# Antibody Fv variants against ribonuclease VapC

The target is the bacterial ribonuclease VapC.

Target sequence: MDAFDADVLIYAAVPGHPLGSPVRALLAASEPGVPAGIGSTLLLPELLIKPVRTENVGEVQQLTALVARLDLLPCDAATARLAVALGARYALRAADAVHLATAVHARAERFVTNNRKDFPETIGEIAITYPDRLSPPS

Starting Fv, numbered sequentially along each chain: VH: EVQLVQSGAEVKKPGASVKVSCKASGYTLTNHAIHWVRQAPGQGLEWIGGIRPVNGQPFYRRKFQGRVTMTADTSTSTVYMELSSLRSEDTAVYYCARYWTYRDKRSYWGQGTLVTVSS VL: DVQVTQSPSSLSASVGDRVTITCRSSESIDFLTPNYFFSWYLHKPGKAPQLLIYEASKRASGVPDRFSGSGSGTDFTLTISSLQPEDFATYYCQQEYFNIWTFGQGTKVEIK

Here is the predicted structure of the unmutated complex.
Amino acid sequence: MDAFDADVLIYAAVPGHPLGSPVRALLAASEPGVPAGIGSTLLLPELLIKPVRTENVGEVQQLTALVARLDLLPCDAATARLAVALGARYALRAADAVHLATAVHARAERFVTNNRKDFPETIGEIAITYPDRLSPPS
Amino acid sequence: EVQLVQSGAEVKKPGASVKVSCKASGYTLTNHAIHWVRQAPGQGLEWIGGIRPVNGQPFYRRKFQGRVTMTADTSTSTVYMELSSLRSEDTAVYYCARYWTYRDKRSYWGQGTLVTVSS
Amino acid sequence: DVQVTQSPSSLSASVGDRVTITCRSSESIDFLTPNYFFSWYLHKPGKAPQLLIYEASKRASGVPDRFSGSGSGTDFTLTISSLQPEDFATYYCQQEYFNIWTFGQGTKVEIK
Repeated sequence: MDAFDADVLIYAAVPGHPLGSPVRALLAASEPGVPAGIGSTLLLPELLIKPVRTENVGEVQQLTALVARLDLLPCDAATARLAVALGARYALRAADAVHLATAVHARAERFVTNNRKDFPETIGEIAITYPDRLSPPS
Repeated sequence: EVQLVQSGAEVKKPGASVKVSCKASGYTLTNHAIHWVRQAPGQGLEWIGGIRPVNGQPFYRRKFQGRVTMTADTSTSTVYMELSSLRSEDTAVYYCARYWTYRDKRSYWGQGTLVTVSS
Repeated sequence: DVQVTQSPSSLSASVGDRVTITCRSSESIDFLTPNYFFSWYLHKPGKAPQLLIYEASKRASGVPDRFSGSGSGTDFTLTISSLQPEDFATYYCQQEYFNIWTFGQGTKVEIK
């Protein structure tokens, strides 16, 4: 099961985005009634505040459809404590720490992100996966 | 159903190496990390390390760093644990295990592999 | 290095008894220690270990209601409310901290 950072979902919402295509493929690959992956409930404000505020109805609809494919997990007390531990270990800002902690706490196999700066592959608690590594060979 | 099936018992001399296999079935190997745990005679459980087959990323307990190598072969759905420079205290039953996830609140363990190190 | 101290090392009990087993983590920062990755296992001779409790207090799939876990910070407890014949086994607590698993030394529960 894959966990998703906000940035890759933004790419997936943009038609024709080369990094969005492999993310859309992951979200489409799951069986009916089975979530395609997981994410934090923090994804909702992170993805939707700006397009709602700017009245971009198309972007709201596309992001909502993508997030509906995910099982969104709350930042409960256990996840928040793990976010402190991971954030301190890897020098993460709070939002990034929550996304990573959600993935690790749920035992996701991969954390799909394009934020190479804050999520290097040296993070040991989960497989960090960038969208360009998901594309099948042509 | 999920199963982990390990290679058979091994007898080794001190200084040799042993490579134990763990074949996964009933799920896609790359979807879960595999952990290795041993139990020496009369002792408790001791974690050795694990591997993420999705990218081959291993992680080891410091005690075993430099003596253990874990690898994954996704084409055969098999992980391997190799322990080198064997000593008599390495005599144990070695288990591979798949840990619980939010989707599956069970752990799955291989049947165990007895490795005996004797002179 | 995280260490996990489990007590007692053994106990004798009768069917129907309430049994309590405790573990303490050596981690000095209680806020960051392991209640979110703290587990309990049952292990019988000749069989693989079986997960009983995950996240300190949640029962694994198929585990009977008589098993309960509690605790936070550095102190954790497994309780068997009414011991059954199949519950005579060795029990281990296990903590995960930054990918590293640490088991307690085990508690052997024997028939009285």

All structures and mutation effects here come from computation, and none is measured experimentally.

## 1. Light Tyr36 and Phe37

The starting Fv serves as the template, and its light chain takes histidine in place of Tyr36 and tyrosine in place of Phe37. Light Tyr36 rests against target Ala78, Leu82 and His105, and light Phe37 against target Leu82 and Arg107.

The mutant is a poorer predicted binder. Light His36 hydrogen-bonds to target His105 but leaves Ala78 and Leu82, light Tyr37 only grazes the surface, and light Phe31 loses target Val84. The added polarity probably suits this largely hydrophobic patch less well.

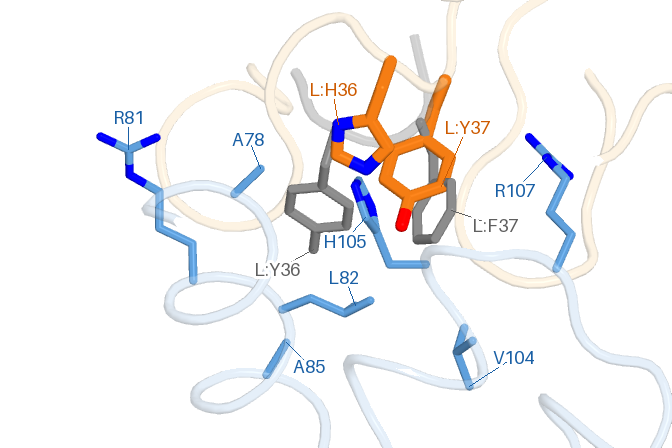
Histidine in place of light Tyr36 and tyrosine in place of light Phe37, with old side chains gray, new ones orange, and target residues including Leu82, His105 and Arg107 blue. Throughout, dashed lines are the polar contacts of just the one model drawn; the text counts only contacts that most of the models share.

## 2. Light Phe98

This mutant has tryptophan in place of light Phe98, whose ring contacts target Ala85, Leu86, Arg89 and Glu125.

Predicted binding is essentially unchanged, and the template stays. Tryptophan meets the same residues, so the larger ring seems to add little. Elsewhere, heavy Gln57 loses its hydrogen bond to the target Ile123 backbone, and light Phe37 loses target Arg107.

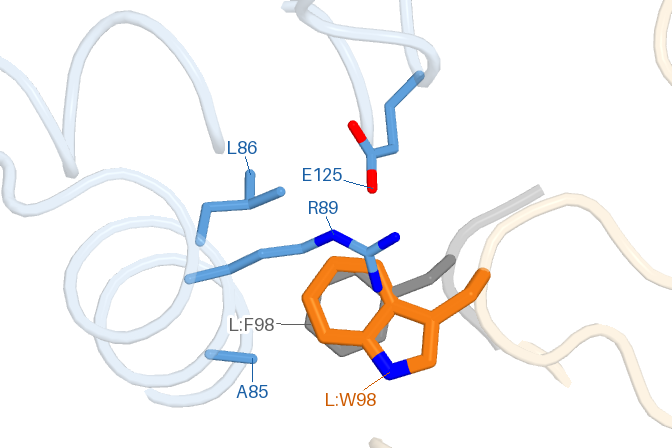
Tryptophan in place of light Phe98, beside target Ala85, Leu86, Arg89 and Glu125.

## 3. Heavy Tyr102 and light Tyr36

The mutations are tryptophan in place of heavy Tyr102 and histidine in place of light Tyr36. The heavy tyrosine lies against target Ala106, sharing a backbone hydrogen bond, while the light one covers target Ala78, Leu82 and His105.

The pair is disfavored by the calculation. Heavy Trp102 keeps the backbone bond and also reaches target Met1 and Leu73, but light His36 has no lasting contact. Lost packing at light 36 is the likelier cause, although neither mutation is tested alone.

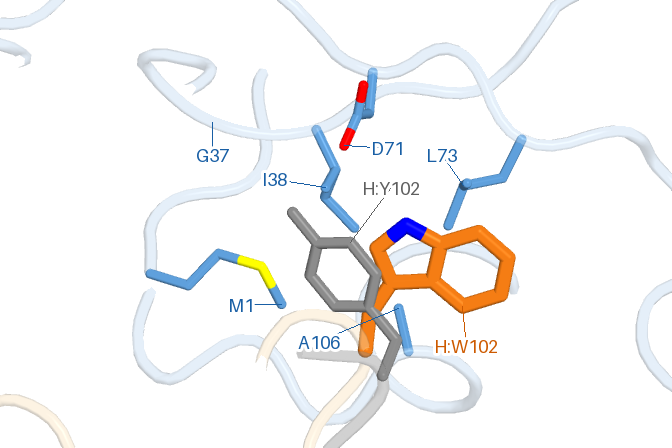
Tryptophan in place of heavy Tyr102, near target Met1, Leu73 and Ala106.

## 4. Heavy Asn55

Valine goes in place of heavy Asn55, a CDR-H2 residue that only brushes target Ala127.

The mutation is predicted to strengthen binding, and this mutant becomes the template. Heavy Val55 sits against Ala127, plausibly because a compact nonpolar side chain matches the methyl group on that target strand. Heavy Asn31 gains a backbone hydrogen bond with target Met1, and heavy Arg52 a salt bridge with target Glu109. Some contacts lapse, including that of light Phe98 with target Ala85.

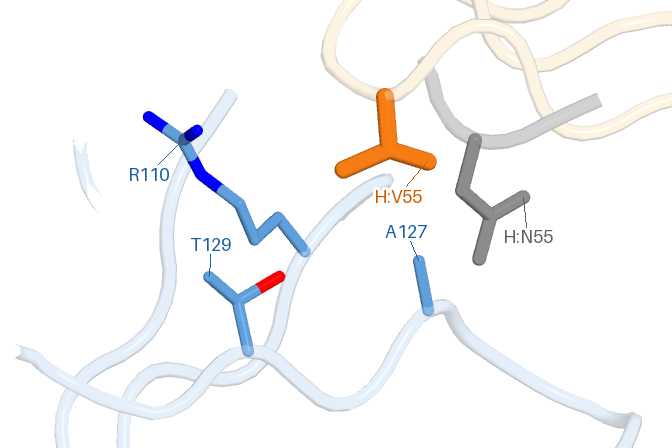
Valine in place of heavy Asn55, with target Arg110, Ala127 and Thr129.

## 5. Heavy Asn31 and Val55

The heavy chain receives serine in place of Asn31 and asparagine in place of Val55. In the template, these positions hydrogen-bond to the target Met1 backbone and contact target Ala127, respectively.

The predicted effect is negative. Both new residues merely skim the target, the salt bridge from heavy Arg52 to target Glu109 disappears, and heavy Tyr102 loses target Met1 and Ile38. Undoing the valine may explain much of this, leaving the serine's share uncertain.

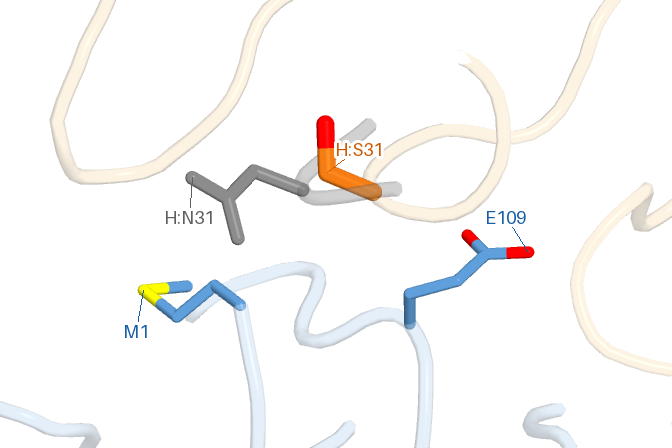
Serine in place of heavy Asn31, near target Met1 and Glu109.

## 6. Heavy Thr30 and light Pro34

This mutant carries serine in place of heavy Thr30 and alanine in place of light Pro34. The threonine has only marginal contact with target Met1 and Glu109, as does the proline with target Arg81.

Binding is predicted to weaken sharply, and no reliable bound arrangement emerges. The sparse original contacts do not explain this. Proline may hold CDR-L1 in shape, but the two effects cannot be separated.

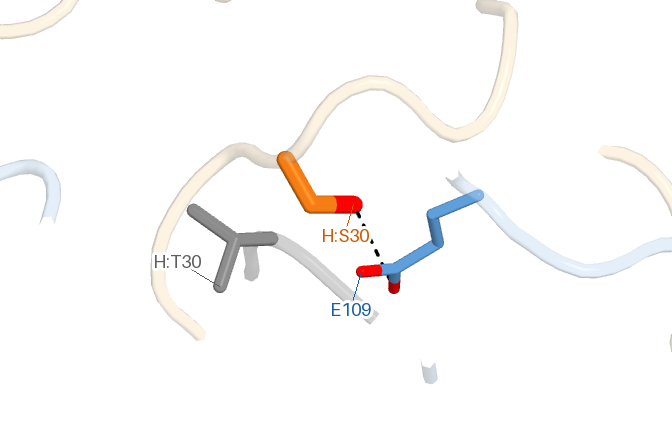
Serine in place of heavy Thr30, with target Glu109.

## 7. Heavy Arg52 and light Leu32

Glutamine in place of heavy Arg52 accompanies tyrosine in place of light Leu32. The arginine forms a salt bridge with target Glu109, hydrogen-bonds to the Glu125 backbone and leans on Ile126. The leucine contacts target Val84 and Ala85.

The calculation strongly disfavors this mutant and cannot place it on the target with confidence. Glutamine is shorter than arginine and uncharged, so losing the salt bridge is a plausible cause, though the tyrosine could contribute.

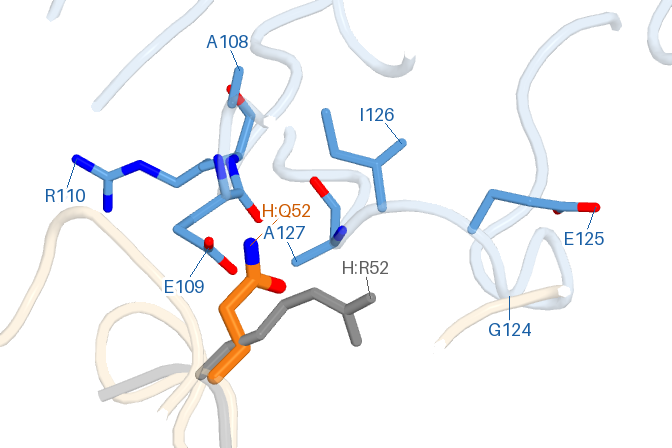
Glutamine in place of heavy Arg52, overlaid on the template's pose near target Glu109, Glu125 and Ile126.

## 8. Light Pro34 and Glu96

The light chain takes asparagine in place of Pro34 and proline in place of Glu96. The original proline grazes target Arg81, and the glutamate forms a salt bridge with target Arg107.

The result is a far poorer predicted binder, with a pose too uncertain to assign contacts. Proline at light 96 cannot pair with the arginine's charge, and either mutation could distort its loop.

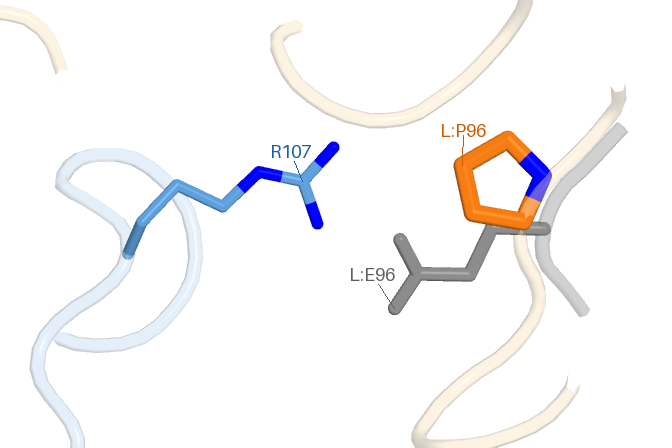
Proline in place of light Glu96, overlaid on the template's pose beside target Arg107.

## 9. Heavy Trp100 and light Tyr36

Isoleucine goes in place of both heavy Trp100 and light Tyr36. The tryptophan lies against target Arg107. The tyrosine contacts target Leu82 and His105 and hydrogen-bonds to the latter's backbone.

Together they are predicted to boost binding, and both enter the template. Light Ile36 nestles against target Ala78, Leu82 and His105, and light Thr33 gains contact with Leu82, while heavy Ile100 scarcely reaches target Arg107. Better hydrophobic packing by CDR-L1 may be responsible, but neither mutation is isolated.

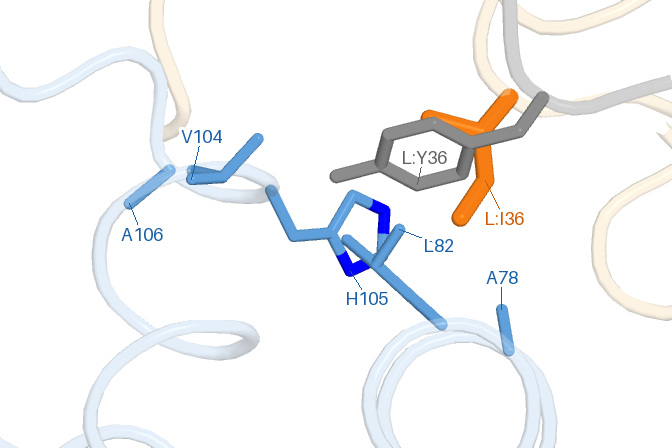
Isoleucine in place of light Tyr36, among target Ala78, Leu82 and His105.

## 10. Heavy Asn31 and Val55

Serine in place of heavy Asn31 and asparagine in place of heavy Val55 are now applied to the updated template. The old residues still bond to the target Met1 backbone and contact target Ala127, respectively.

Again the pair is predicted to diminish binding. Both positions keep only glancing contacts, heavy Tyr102 loses target Met1 and Ile38, and heavy Arg103 loses target Pro35. A new contact between heavy Val54 and target Glu109 apparently does not compensate.

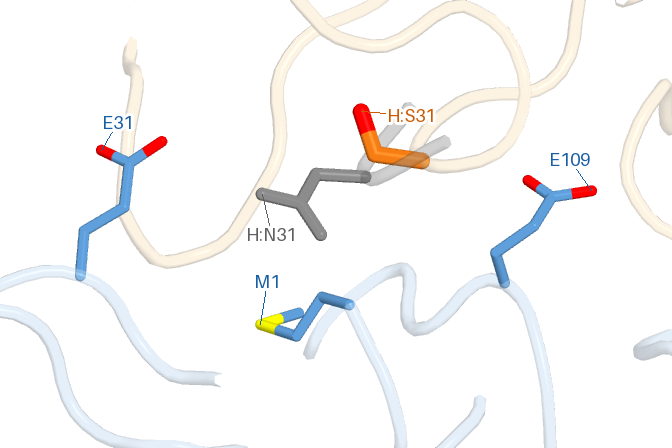
Serine in place of heavy Asn31, with target Met1, Glu31 and Glu109.

## 11. Light Asn35 and Ile36

The light chain receives aspartate in place of Asn35, which has no stable target contact, and leucine in place of Ile36, which touches target Ala78, Leu82 and His105.

This mutant is favored by the calculation and becomes the template. Light Asp35 forms a salt bridge with target Arg81, light Leu36 retains only Ala78, and light Asn99 gains packing against target Glu125. The new charge pair probably outweighs the reduced contact at light 36, although the mutations are only assessed together.

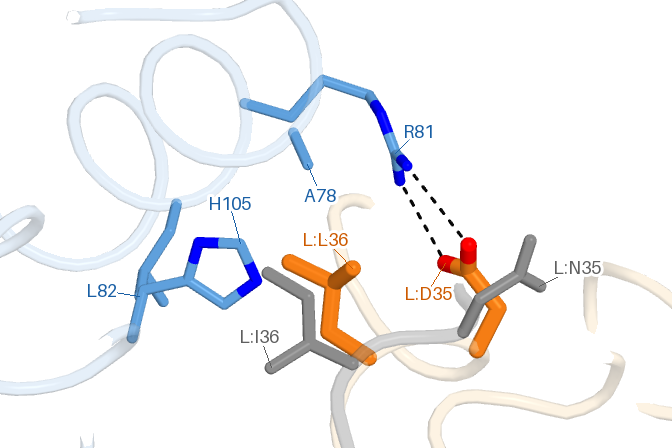
Aspartate in place of light Asn35 and leucine in place of light Ile36, near target Ala78, Arg81, Leu82 and His105.

## 12. Light Phe37

The mutation is leucine in place of light Phe37, whose ring lies against target Leu82, Val104 and Arg107.

Its predicted effect is negative. Light Leu37 holds no consistent contact, and light Leu32 loses target Ala85. Hydrophobicity alone seems insufficient. Considering also the tyrosine in mutant 1, the site appears to suit a ring with phenylalanine's reach and no hydroxyl.

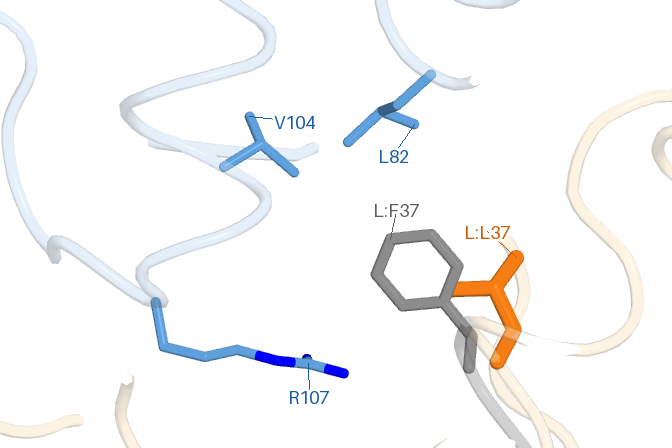
Leucine in place of light Phe37, beside target Leu82, Val104 and Arg107.

## 13. Heavy Thr28 and light Asp35

This mutant has serine in place of heavy Thr28, which hydrogen-bonds to target Glu31, and isoleucine in place of light Asp35, the salt-bridge partner of target Arg81.

It is a poorer predicted binder. Neither new residue steadily engages the target, and the pose shifts. Heavy Asn31 trades its bonds with target Met1 for one with Glu109, to which heavy Ala33 no longer bonds. Losing polar anchors on both chains likely lets the Fv slide.

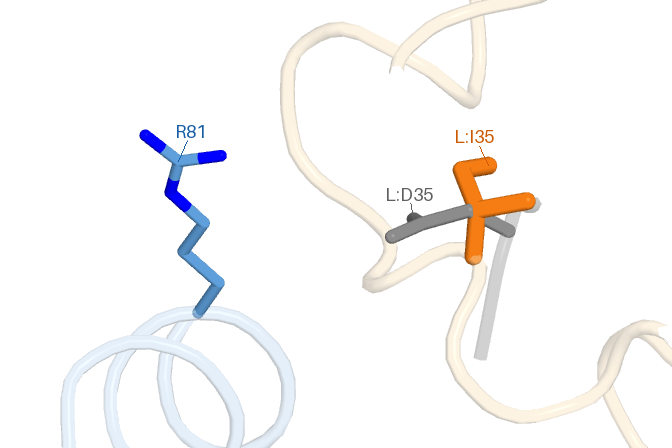
Isoleucine in place of light Asp35, with target Arg81.

## 14. Light Leu32

Tyrosine goes in place of light Leu32, which contacts target Val84 and Ala85 and hydrogen-bonds through its backbone to target Arg81.

The predicted effect is neutral, so the template keeps leucine. Tyrosine preserves the backbone bond and Val84 contact while exchanging packing on Ala85 for Arg81, and light Asn99 loses its packing on target Glu125. This tolerance points to heavy Arg52 as the main loss in mutant 7, although the templates differ.

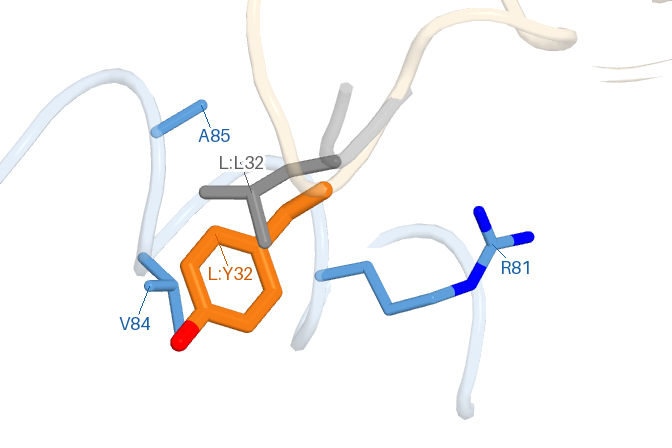
Tyrosine in place of light Leu32, near target Arg81, Val84 and Ala85.

## What the predictions favor

The best design is mutant 11, a far better predicted binder than the start. It carries valine in place of heavy Asn55, isoleucine in place of heavy Trp100, aspartate in place of light Asn35 and leucine in place of light Tyr36.

Final sequence: VH: EVQLVQSGAEVKKPGASVKVSCKASGYTLTNHAIHWVRQAPGQGLEWIGGIRPVVGQPFYRRKFQGRVTMTADTSTSTVYMELSSLRSEDTAVYYCARYITYRDKRSYWGQGTLVTVSS VL: DVQVTQSPSSLSASVGDRVTITCRSSESIDFLTPDLFFSWYLHKPGKAPQLLIYEASKRASGVPDRFSGSGSGTDFTLTISSLQPEDFATYYCQQEYFNIWTFGQGTKVEIK

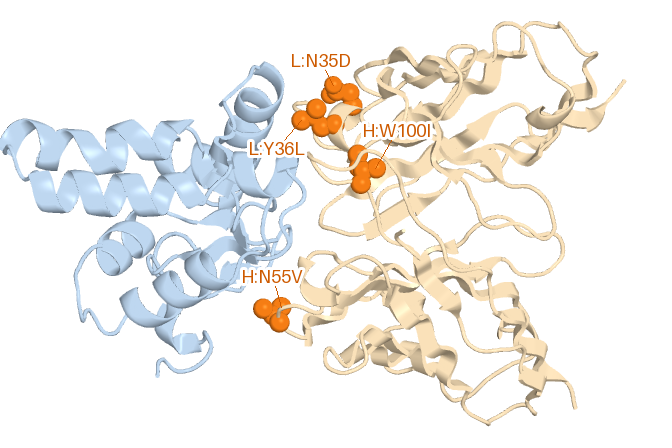
The final complex, with the target pale blue, the Fv pale orange and side chains that differ from the start as orange spheres.

The predictions favor complementary charges: arginine at heavy 52 for target Glu109, and acidic residues at light 35 and 96 for target Arg81 and Arg107. Hydrogen bonds from heavy Thr28, Asn31 and Tyr102 to target Glu31, Met1 and Ala106, respectively, support them. For packing, they favor valine at heavy 55, phenylalanine at light 37 and, on evidence from paired mutations, an aliphatic residue at light 36. Light 32 tolerates tyrosine, and light 98 tryptophan.

They argue against asparagine at heavy 55 and leucine at light 37. Less certainly, since these changes occur only in pairs, they disfavor histidine at light 36, breaking the salt bridges and replacing light Pro34.